# Designing a minibinder against a phage RecA-dependent nuclease

How can a small protein grip a surface that mixes oily side chains, charges and exposed backbone? Covering nonpolar groups is generally favorable, but polar groups taken out of water need new partners. This site on a phage RecA-dependent nuclease from Pseudomonadota poses that problem across a short strand, several loops and neighboring helices.

Target sequence: MKGRSVNAEEKRFHDMLASHIGCIACSKDGIFTSWVSIHHIDGRVKKNAHWWVLPLCGPHHQDAGIPGVIAVHPWKARFEKKYGFQLSLVAECIQILLDRGCAVPHAALVANGMAEEVAA

Starting minibinder, 93 residues: QPPFYYDEEKGMYVYRDPELKDLKKDMIIFVALMNNGDDEDFRKYSKEDLDKLFTGFKKVLEYYYKKSGILSEESYERLLKKYREKYEKRLEQ

The predicted pose of the binder on its target:
């Protein structure tokens, strides 16, 4: 299914994730790795698709047959057992950004149940 | 100038300094192996392979401390000690 393009606020959020957290799997082991791509937890089509994302390095994002490395694709269950449920990890990432004083887009907070939608 | 940037052709954020290109993969593999590796995973690596991964890990950690400033001296020393001890314990098995 064809996805929609990332807008400016979504891109700014992705840049924050890469800059401050790097790979969230590596980060949970205490190591910073800014060599990351943005993993979409629930595709690229839905309204909130670009907020439900995790920053992951290549080895943790896509399996390359590296012994000892658990990639979310295709090993979702093993990845989640080791590092936590993916939506919980998104909340962890956002909390780290907030703790560092980053201006996390409000829509990211709303999409992840961490704030209420602002009335228009 | 930030130490990493978004590469649109690769669809990834990459380190600007090419010195880290191969060494950061060594760090990722070593750390993952030390935290998640079972006996079957370890059997797939020779001692020489493991020493190479540990060497790469140490070099990236040093780069983070001395060149990029991502790590404080305290964090660098703590991480180095932690993973050296994990590695030594694993080698005793």

Each design makes one substitution in the parent sequence, the best binder so far, and is compared with it. Every structure and outcome here is computed, and none is measured in a laboratory.

## The first helix and the binder's loops

What does p.Ile28Phe do in the binder's first helix?

Prediction: It is predicted to be strongly deleterious. Ile28 nestles among target Cys26, Thr33, Trp35, Cys57 and Pro59, whereas the phenylalanine design cannot be placed reliably. The ring is probably too bulky for this pocket. The parent sequence stays.

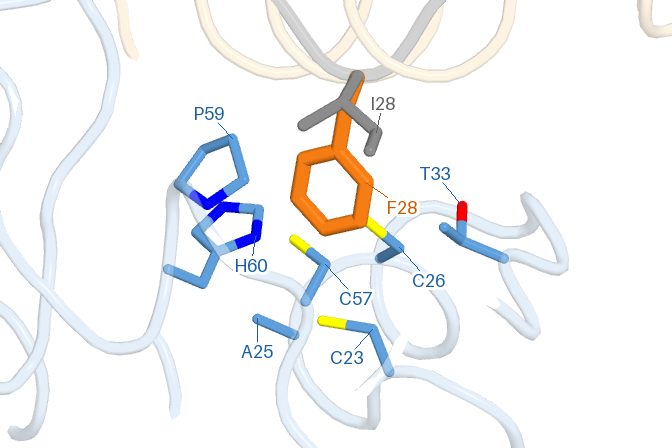
p.Ile28Phe laid onto the parent's pose, with the old side chain gray, the new one orange and target residues, including Cys26, Thr33, Cys57 and Pro59, blue. The close-ups each come from a single predicted structure, whose polar contacts are dashed; the text counts only contacts that most of the models share.

How does p.Val31Ile fare, one helical turn along?

Prediction: Predicted affinity decreases sharply. Val31 lies against target Asp29 and Ile31, and with isoleucine no dependable arrangement emerges. Even one extra carbon may be hard to accommodate, and valine remains.

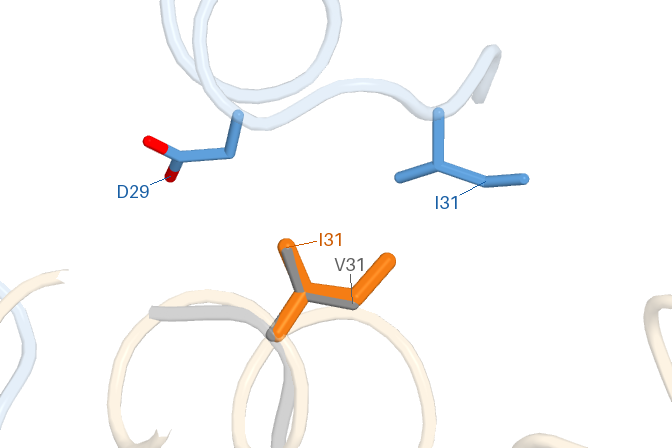
p.Val31Ile beside target Asp29 and Ile31.

What follows from p.Tyr45Met, in the loop after the binder's second helix?

Prediction: It is predicted to destabilize the complex greatly. Tyr45 rests on target Pro67 and hydrogen-bonds to its backbone. Methionine has neither ring nor hydroxyl, which may explain why this design's placement is uncertain. Tyrosine is kept.

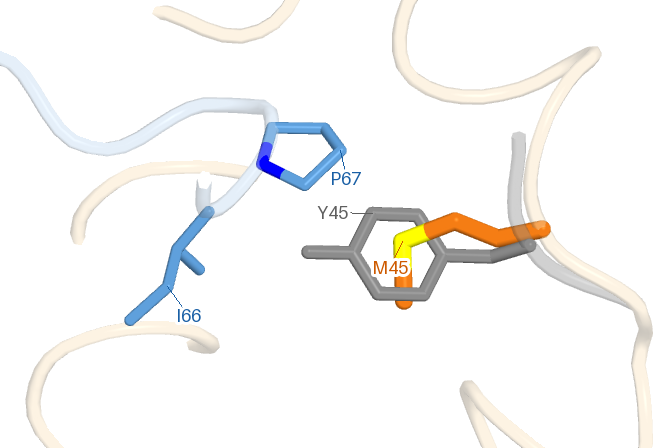
p.Tyr45Met laid onto the parent's pose, near target Ile66 and Pro67.

What about p.Ile70Val, in a later binder loop?

Prediction: It is predicted to be roughly neutral. The shorter side chain loses steady contact with target Phe32, while binder Tyr15 gains contact with target Thr33. The Ile70 contact therefore seems dispensable, though the substitution is not adopted.

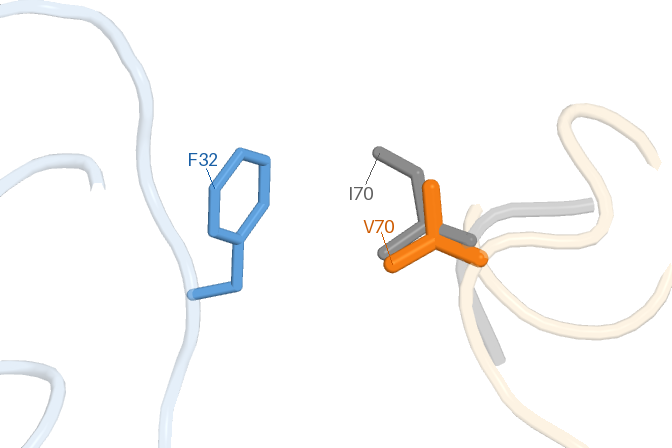
p.Ile70Val near target Phe32.

How does the first helix respond to p.Ile29Ser?

Prediction: The substitution is predicted to impair binding. Ile29 meets target Ile66, while the serine design has no clear docking position. A small polar group presumably cannot reproduce the fit between two isoleucines. Ile29 stays.

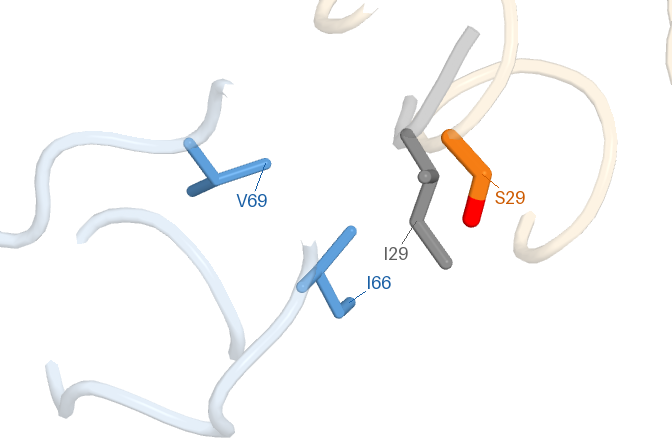
p.Ile29Ser with target Ile66 and Val69.

## The paired strand and the adjoining helix

What is the effect of p.Tyr13Lys in the binder's second strand?

Prediction: It is predicted to diminish binding severely. Tyr13 pairs backbone to backbone with target Val36, hydrogen-bonds to target Asp15, and lies against both, along with Ala18 and Ile38. With lysine the complex is poorly defined. Lysine could in principle pair with the aspartate, but probably cannot replace the ring's broad surface. Tyr13 is retained.

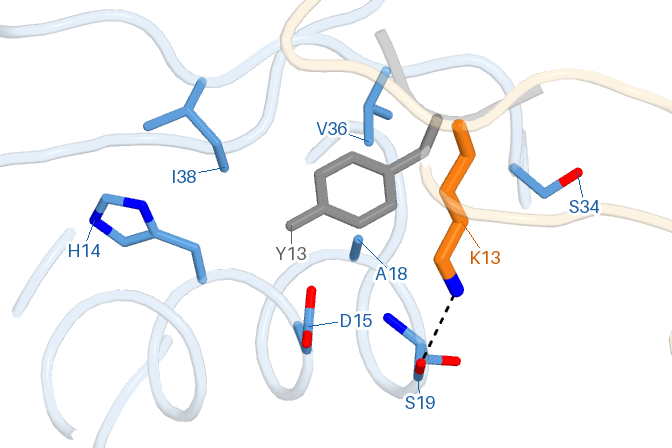
p.Tyr13Lys among target residues including Asp15, Ala18, Val36 and Ile38.

Back in the first helix, what does p.Met27Phe do?

Prediction: It is predicted to be highly deleterious. Met27 leans on target Ile31, and the phenylalanine design finds no trustworthy placement. A flexible chain may adapt to this loop where a rigid ring cannot. The parent sequence is unchanged.

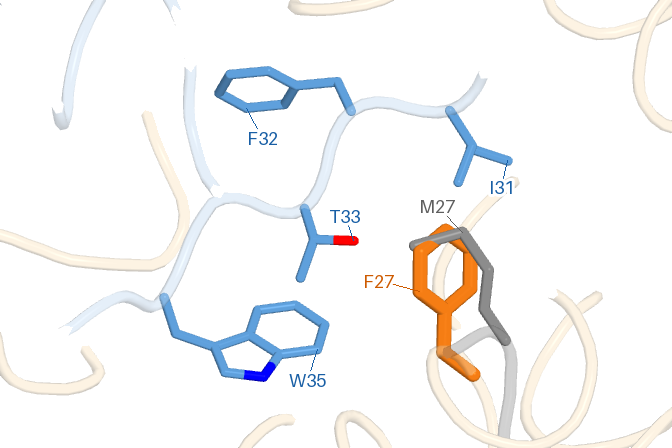
p.Met27Phe near target Ile31, Phe32, Thr33 and Trp35.

What happens with p.Lys21Asn, near the start of that helix?

Prediction: Predicted affinity increases greatly. Neither lysine nor asparagine touches the target steadily, so contacts do not explain the gain. An effect on charge or on the helix's local shape is possible. This design becomes the parent sequence.

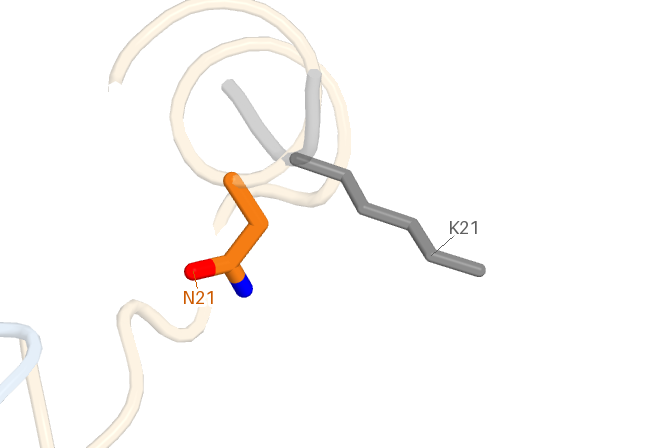
p.Lys21Asn, with no target residue close enough to be drawn.

How does p.Val31Ile fare with Asn21 in place?

Prediction: It is again predicted to impair binding strongly. Isoleucine keeps valine's contacts with target Asp29 and Ile31. However, binder Asn36 loses its hydrogen bond to target Asp29 and its packing against Lys82, and binder Asp41 leaves target Gly68. The added bulk may nudge the helix away from other partners. Val31 stays.

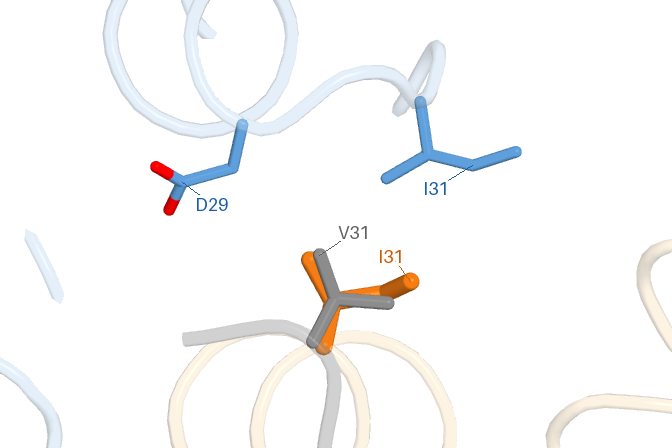
p.Val31Ile in the Asn21 binder, beside target Asp29 and Ile31.

## Around the target's Ile66–Val69 loop

What does removing a hydroxyl through p.Tyr45Phe do?

Prediction: Predicted affinity decreases steeply. The ring still covers target Pro67, but the hydrogen bond to its backbone is gone. Binder Ala32 and Asn36 gain contact with target Gly68, while Asn36 loses interactions with target Asp29 and Lys82, and binder Ile28 leaves target Thr33. The hydroxyl appears to help position the binder, and tyrosine is kept.

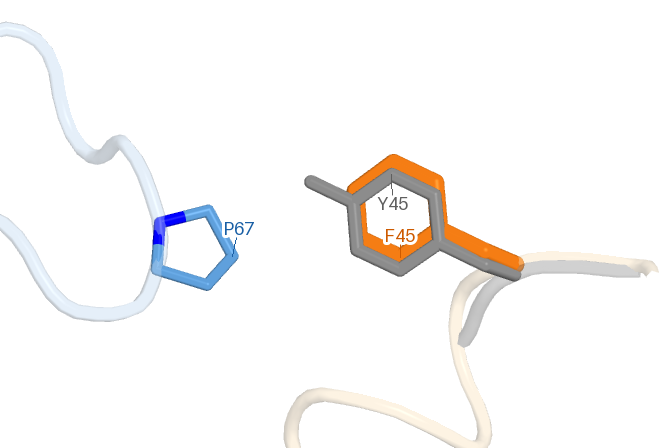
p.Tyr45Phe at target Pro67, with the parent laid onto the new pose.

What about p.Ile29Leu, an exchange of isomers in the first helix?

Prediction: It is predicted to destabilize the complex severely. The contact with target Ile66 gives way to an uncertain overall placement. Since leucine is similarly oily, isoleucine's branching pattern seems to matter more than hydrophobicity alone. Ile29 remains.

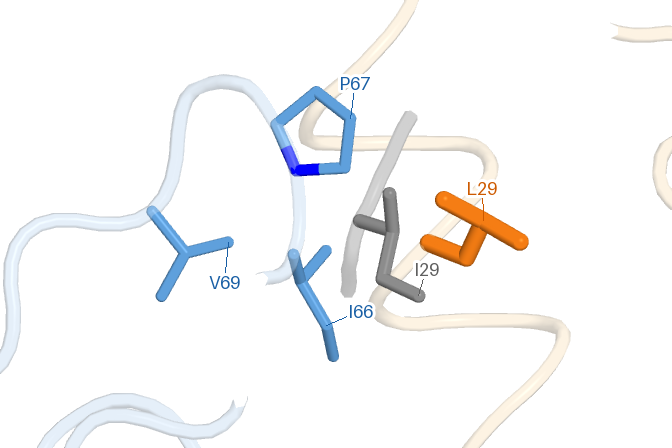
p.Ile29Leu near target Ile66, Pro67 and Val69.

How does the binder's loop respond to p.Tyr45Leu?

Prediction: The substitution is predicted to diminish binding greatly and is dropped. Leucine keeps neither the packing nor the hydrogen bond with target Pro67. Binder Ala32 and Asn36 change partners as they do with Phe45, and binder Val31 leaves target Asp29. Methionine, phenylalanine and leucine all lack the hydroxyl, a likely shared weakness.

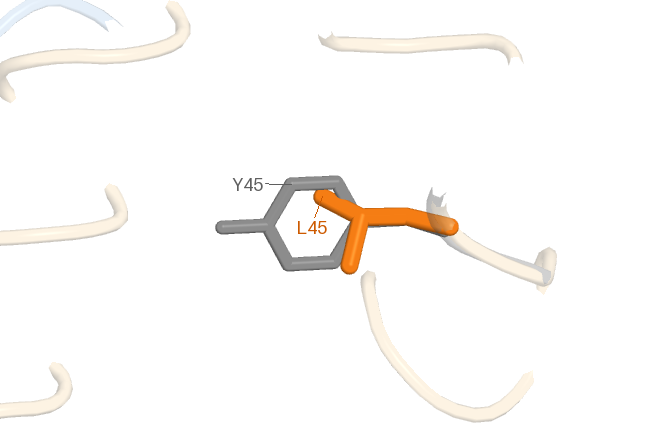
p.Tyr45Leu with the parent laid onto the new pose and no target residue near enough to draw.

What follows from p.Lys44Pro in the second helix?

Prediction: It is predicted to be deleterious. Lys44 touches target Pro67, whereas proline has no steady partner. Binder Ala32 and Asn36 reach target Gly68, but binder Ile28 loses target Cys26 and Thr33, and binder Val31 loses target Asp29. Proline lacks a backbone NH and may distort the helix. Lysine stays.

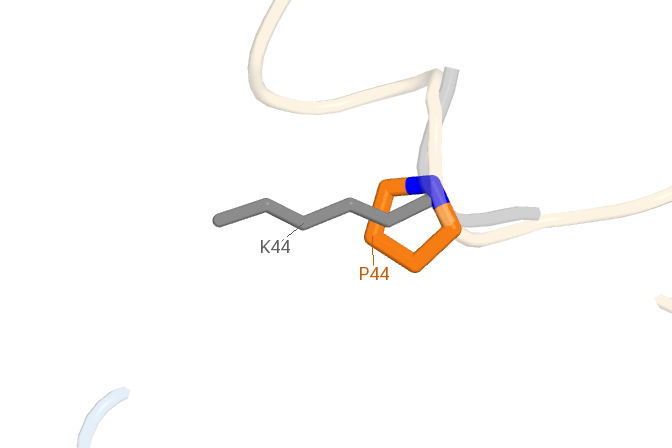
p.Lys44Pro with the parent laid onto the new pose and no target residue within drawing range.

In the same helix, what does p.Asp41Glu do?

Prediction: Predicted affinity decreases sharply. Aspartate fits against target Pro67 and Gly68, while glutamate touches only Pro67. The charge is unchanged, so the extra length is the likely cause. Asp41 is retained.

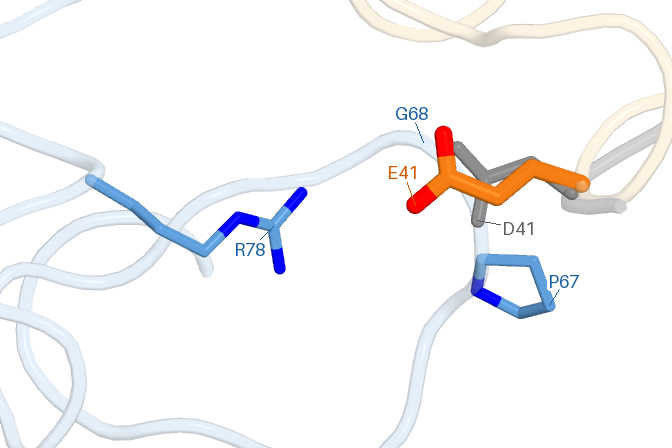
p.Asp41Glu with target Pro67, Gly68 and Arg78.

## The strand edge and the loop rim

What is the effect of p.Met12Ile in the binder's second strand?

Prediction: It is predicted to impair binding. Methionine spans target Trp35, Val36 and Ser37, and isoleucine keeps the valine and serine but misses the tryptophan. Reach seems valuable here, and Met12 stays.

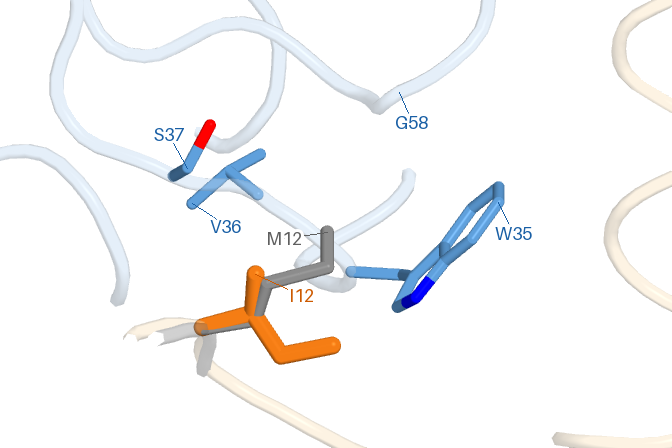
p.Met12Ile alongside target Trp35, Val36, Ser37 and Gly58.

How does p.Leu33Phe fare, late in the first helix?

Prediction: It is predicted to be strongly deleterious. Leucine only grazes target Pro67 and Gly68, whereas phenylalanine settles against Pro67. Binder Met27 gains target Thr33, and binder Asn36 gains target Gly68. Yet Asn36 loses its packing against target Lys82 and its hydrogen bond to Tyr83, and binder Asp41 leaves target Gly68. The ring may displace its neighbors. Leucine is kept.

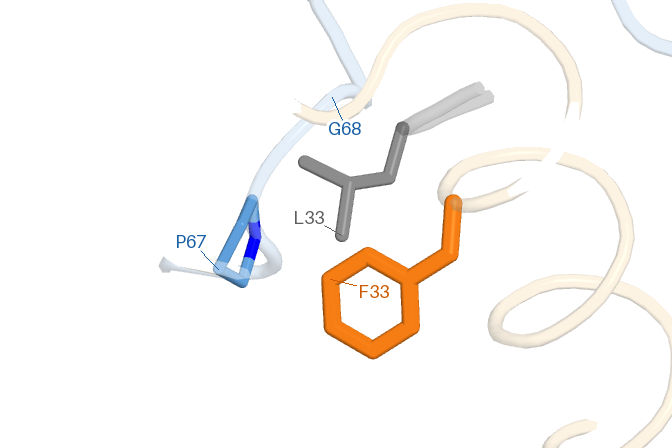
p.Leu33Phe beside target Pro67 and Gly68.

What happens when p.Asp41Asn removes a charge from the second helix?

Prediction: It is predicted to destabilize the complex greatly. Like glutamate, asparagine keeps target Pro67 but loses Gly68. Binder Asn36 also gives up packing against target Lys82 and hydrogen bonding to Tyr83. The position appears to need both the length and the charge of aspartate, which stays.

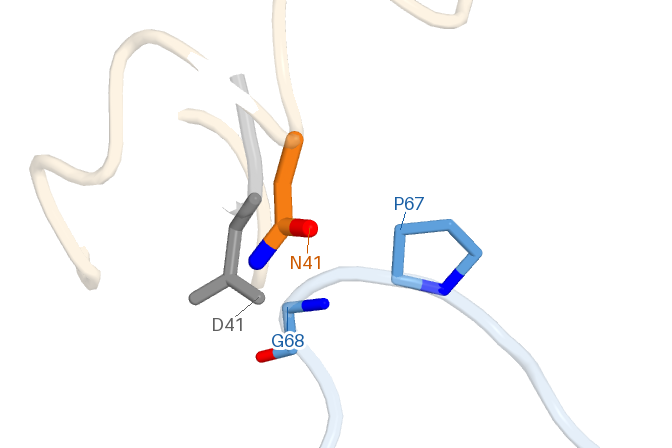
p.Asp41Asn with target Pro67 and Gly68.

## Beside target Thr33 and Trp35

What does the charge reversal p.Lys24Glu do in the first helix?

Prediction: It is predicted to diminish binding severely. Lysine lies against target Trp35. Glutamate instead touches target Thr33 and hydrogen-bonds to the backbone of Ser34 and Trp35, while binder Tyr15 and Asn36 lose their respective hydrogen bonds to target Ser34 and Asp29. The new bonds may not repay those losses and the cost of stripping water from a carboxylate. The parent sequence stands.

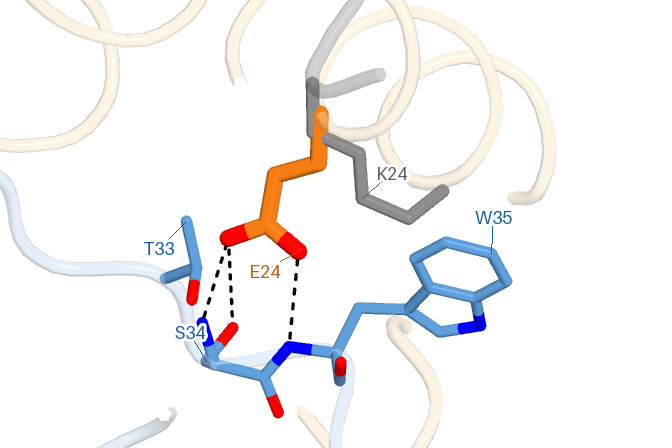
p.Lys24Glu near target Thr33, Ser34 and Trp35.

What does p.Lys24Phe do at the same position?

Prediction: It is predicted to boost binding greatly and is carried forward. Phenylalanine trades target Trp35 for Thr33, binder Asn21 now touches target Trp35, and binder Tyr13 gains a hydrogen bond to the backbone of target His14. Binder Phe4 loses target Ala18, and binder Val31 and Asn35 lose interactions with target Asp29. Glutamate also reaches Thr33, so the benefit probably comes from covering it with a nonpolar group, or from the accompanying adjustments.

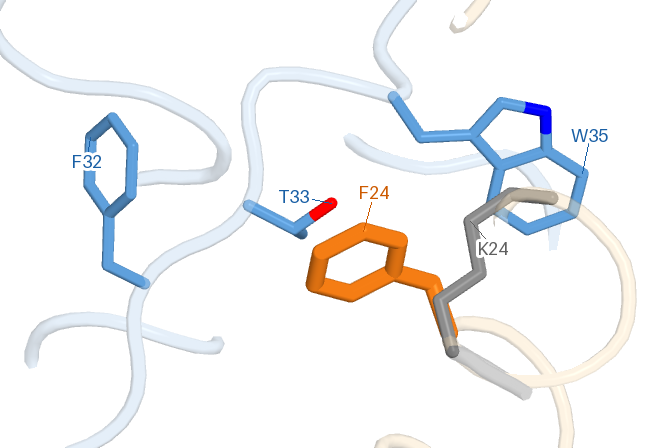
p.Lys24Phe near target Phe32, Thr33 and Trp35.

## The interface as a whole

The best design is p.Lys21Asn + p.Lys24Phe, which is predicted to improve binding greatly over the starting minibinder.

Final sequence: QPPFYYDEEKGMYVYRDPELNDLFKDMIIFVALMNNGDDEDFRKYSKEDLDKLFTGFKKVLEYYYKKSGILSEESYERLLKKYREKYEKRLEQ

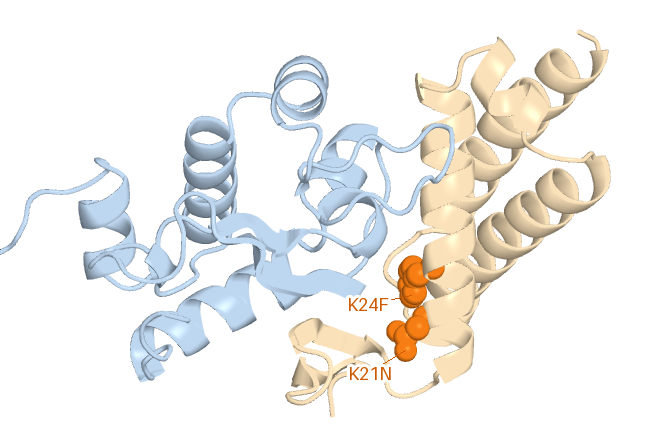
The whole final complex, with the target pale blue, the binder pale orange and the side chains of p.Lys21Asn + p.Lys24Phe as orange spheres.

The predictions favor a binder that pairs a strand with the target's strand and lays a closely fitted helix beside it. On the binder's strand, they favor tyrosine at 13 and methionine's reach at 12. On the helix, they favor isoleucine at 28 and 29, flexible methionine at 27, compact valine at 31 and a nonpolar ring at 24. Asparagine is preferred to lysine at 21, for reasons that remain unclear.

Around target Pro67, the preferred binder residues are Tyr45 with its hydroxyl, short and charged Asp41, and lysine over proline at 44. Position 70 tolerates trimming to valine.

The predictions argue against extra bulk at binder positions 27, 28, 31 and 33, lysine at 13 and glutamate at 24. They also discourage assuming that a similar side chain is interchangeable, or that a new contact is worth the ones it displaces.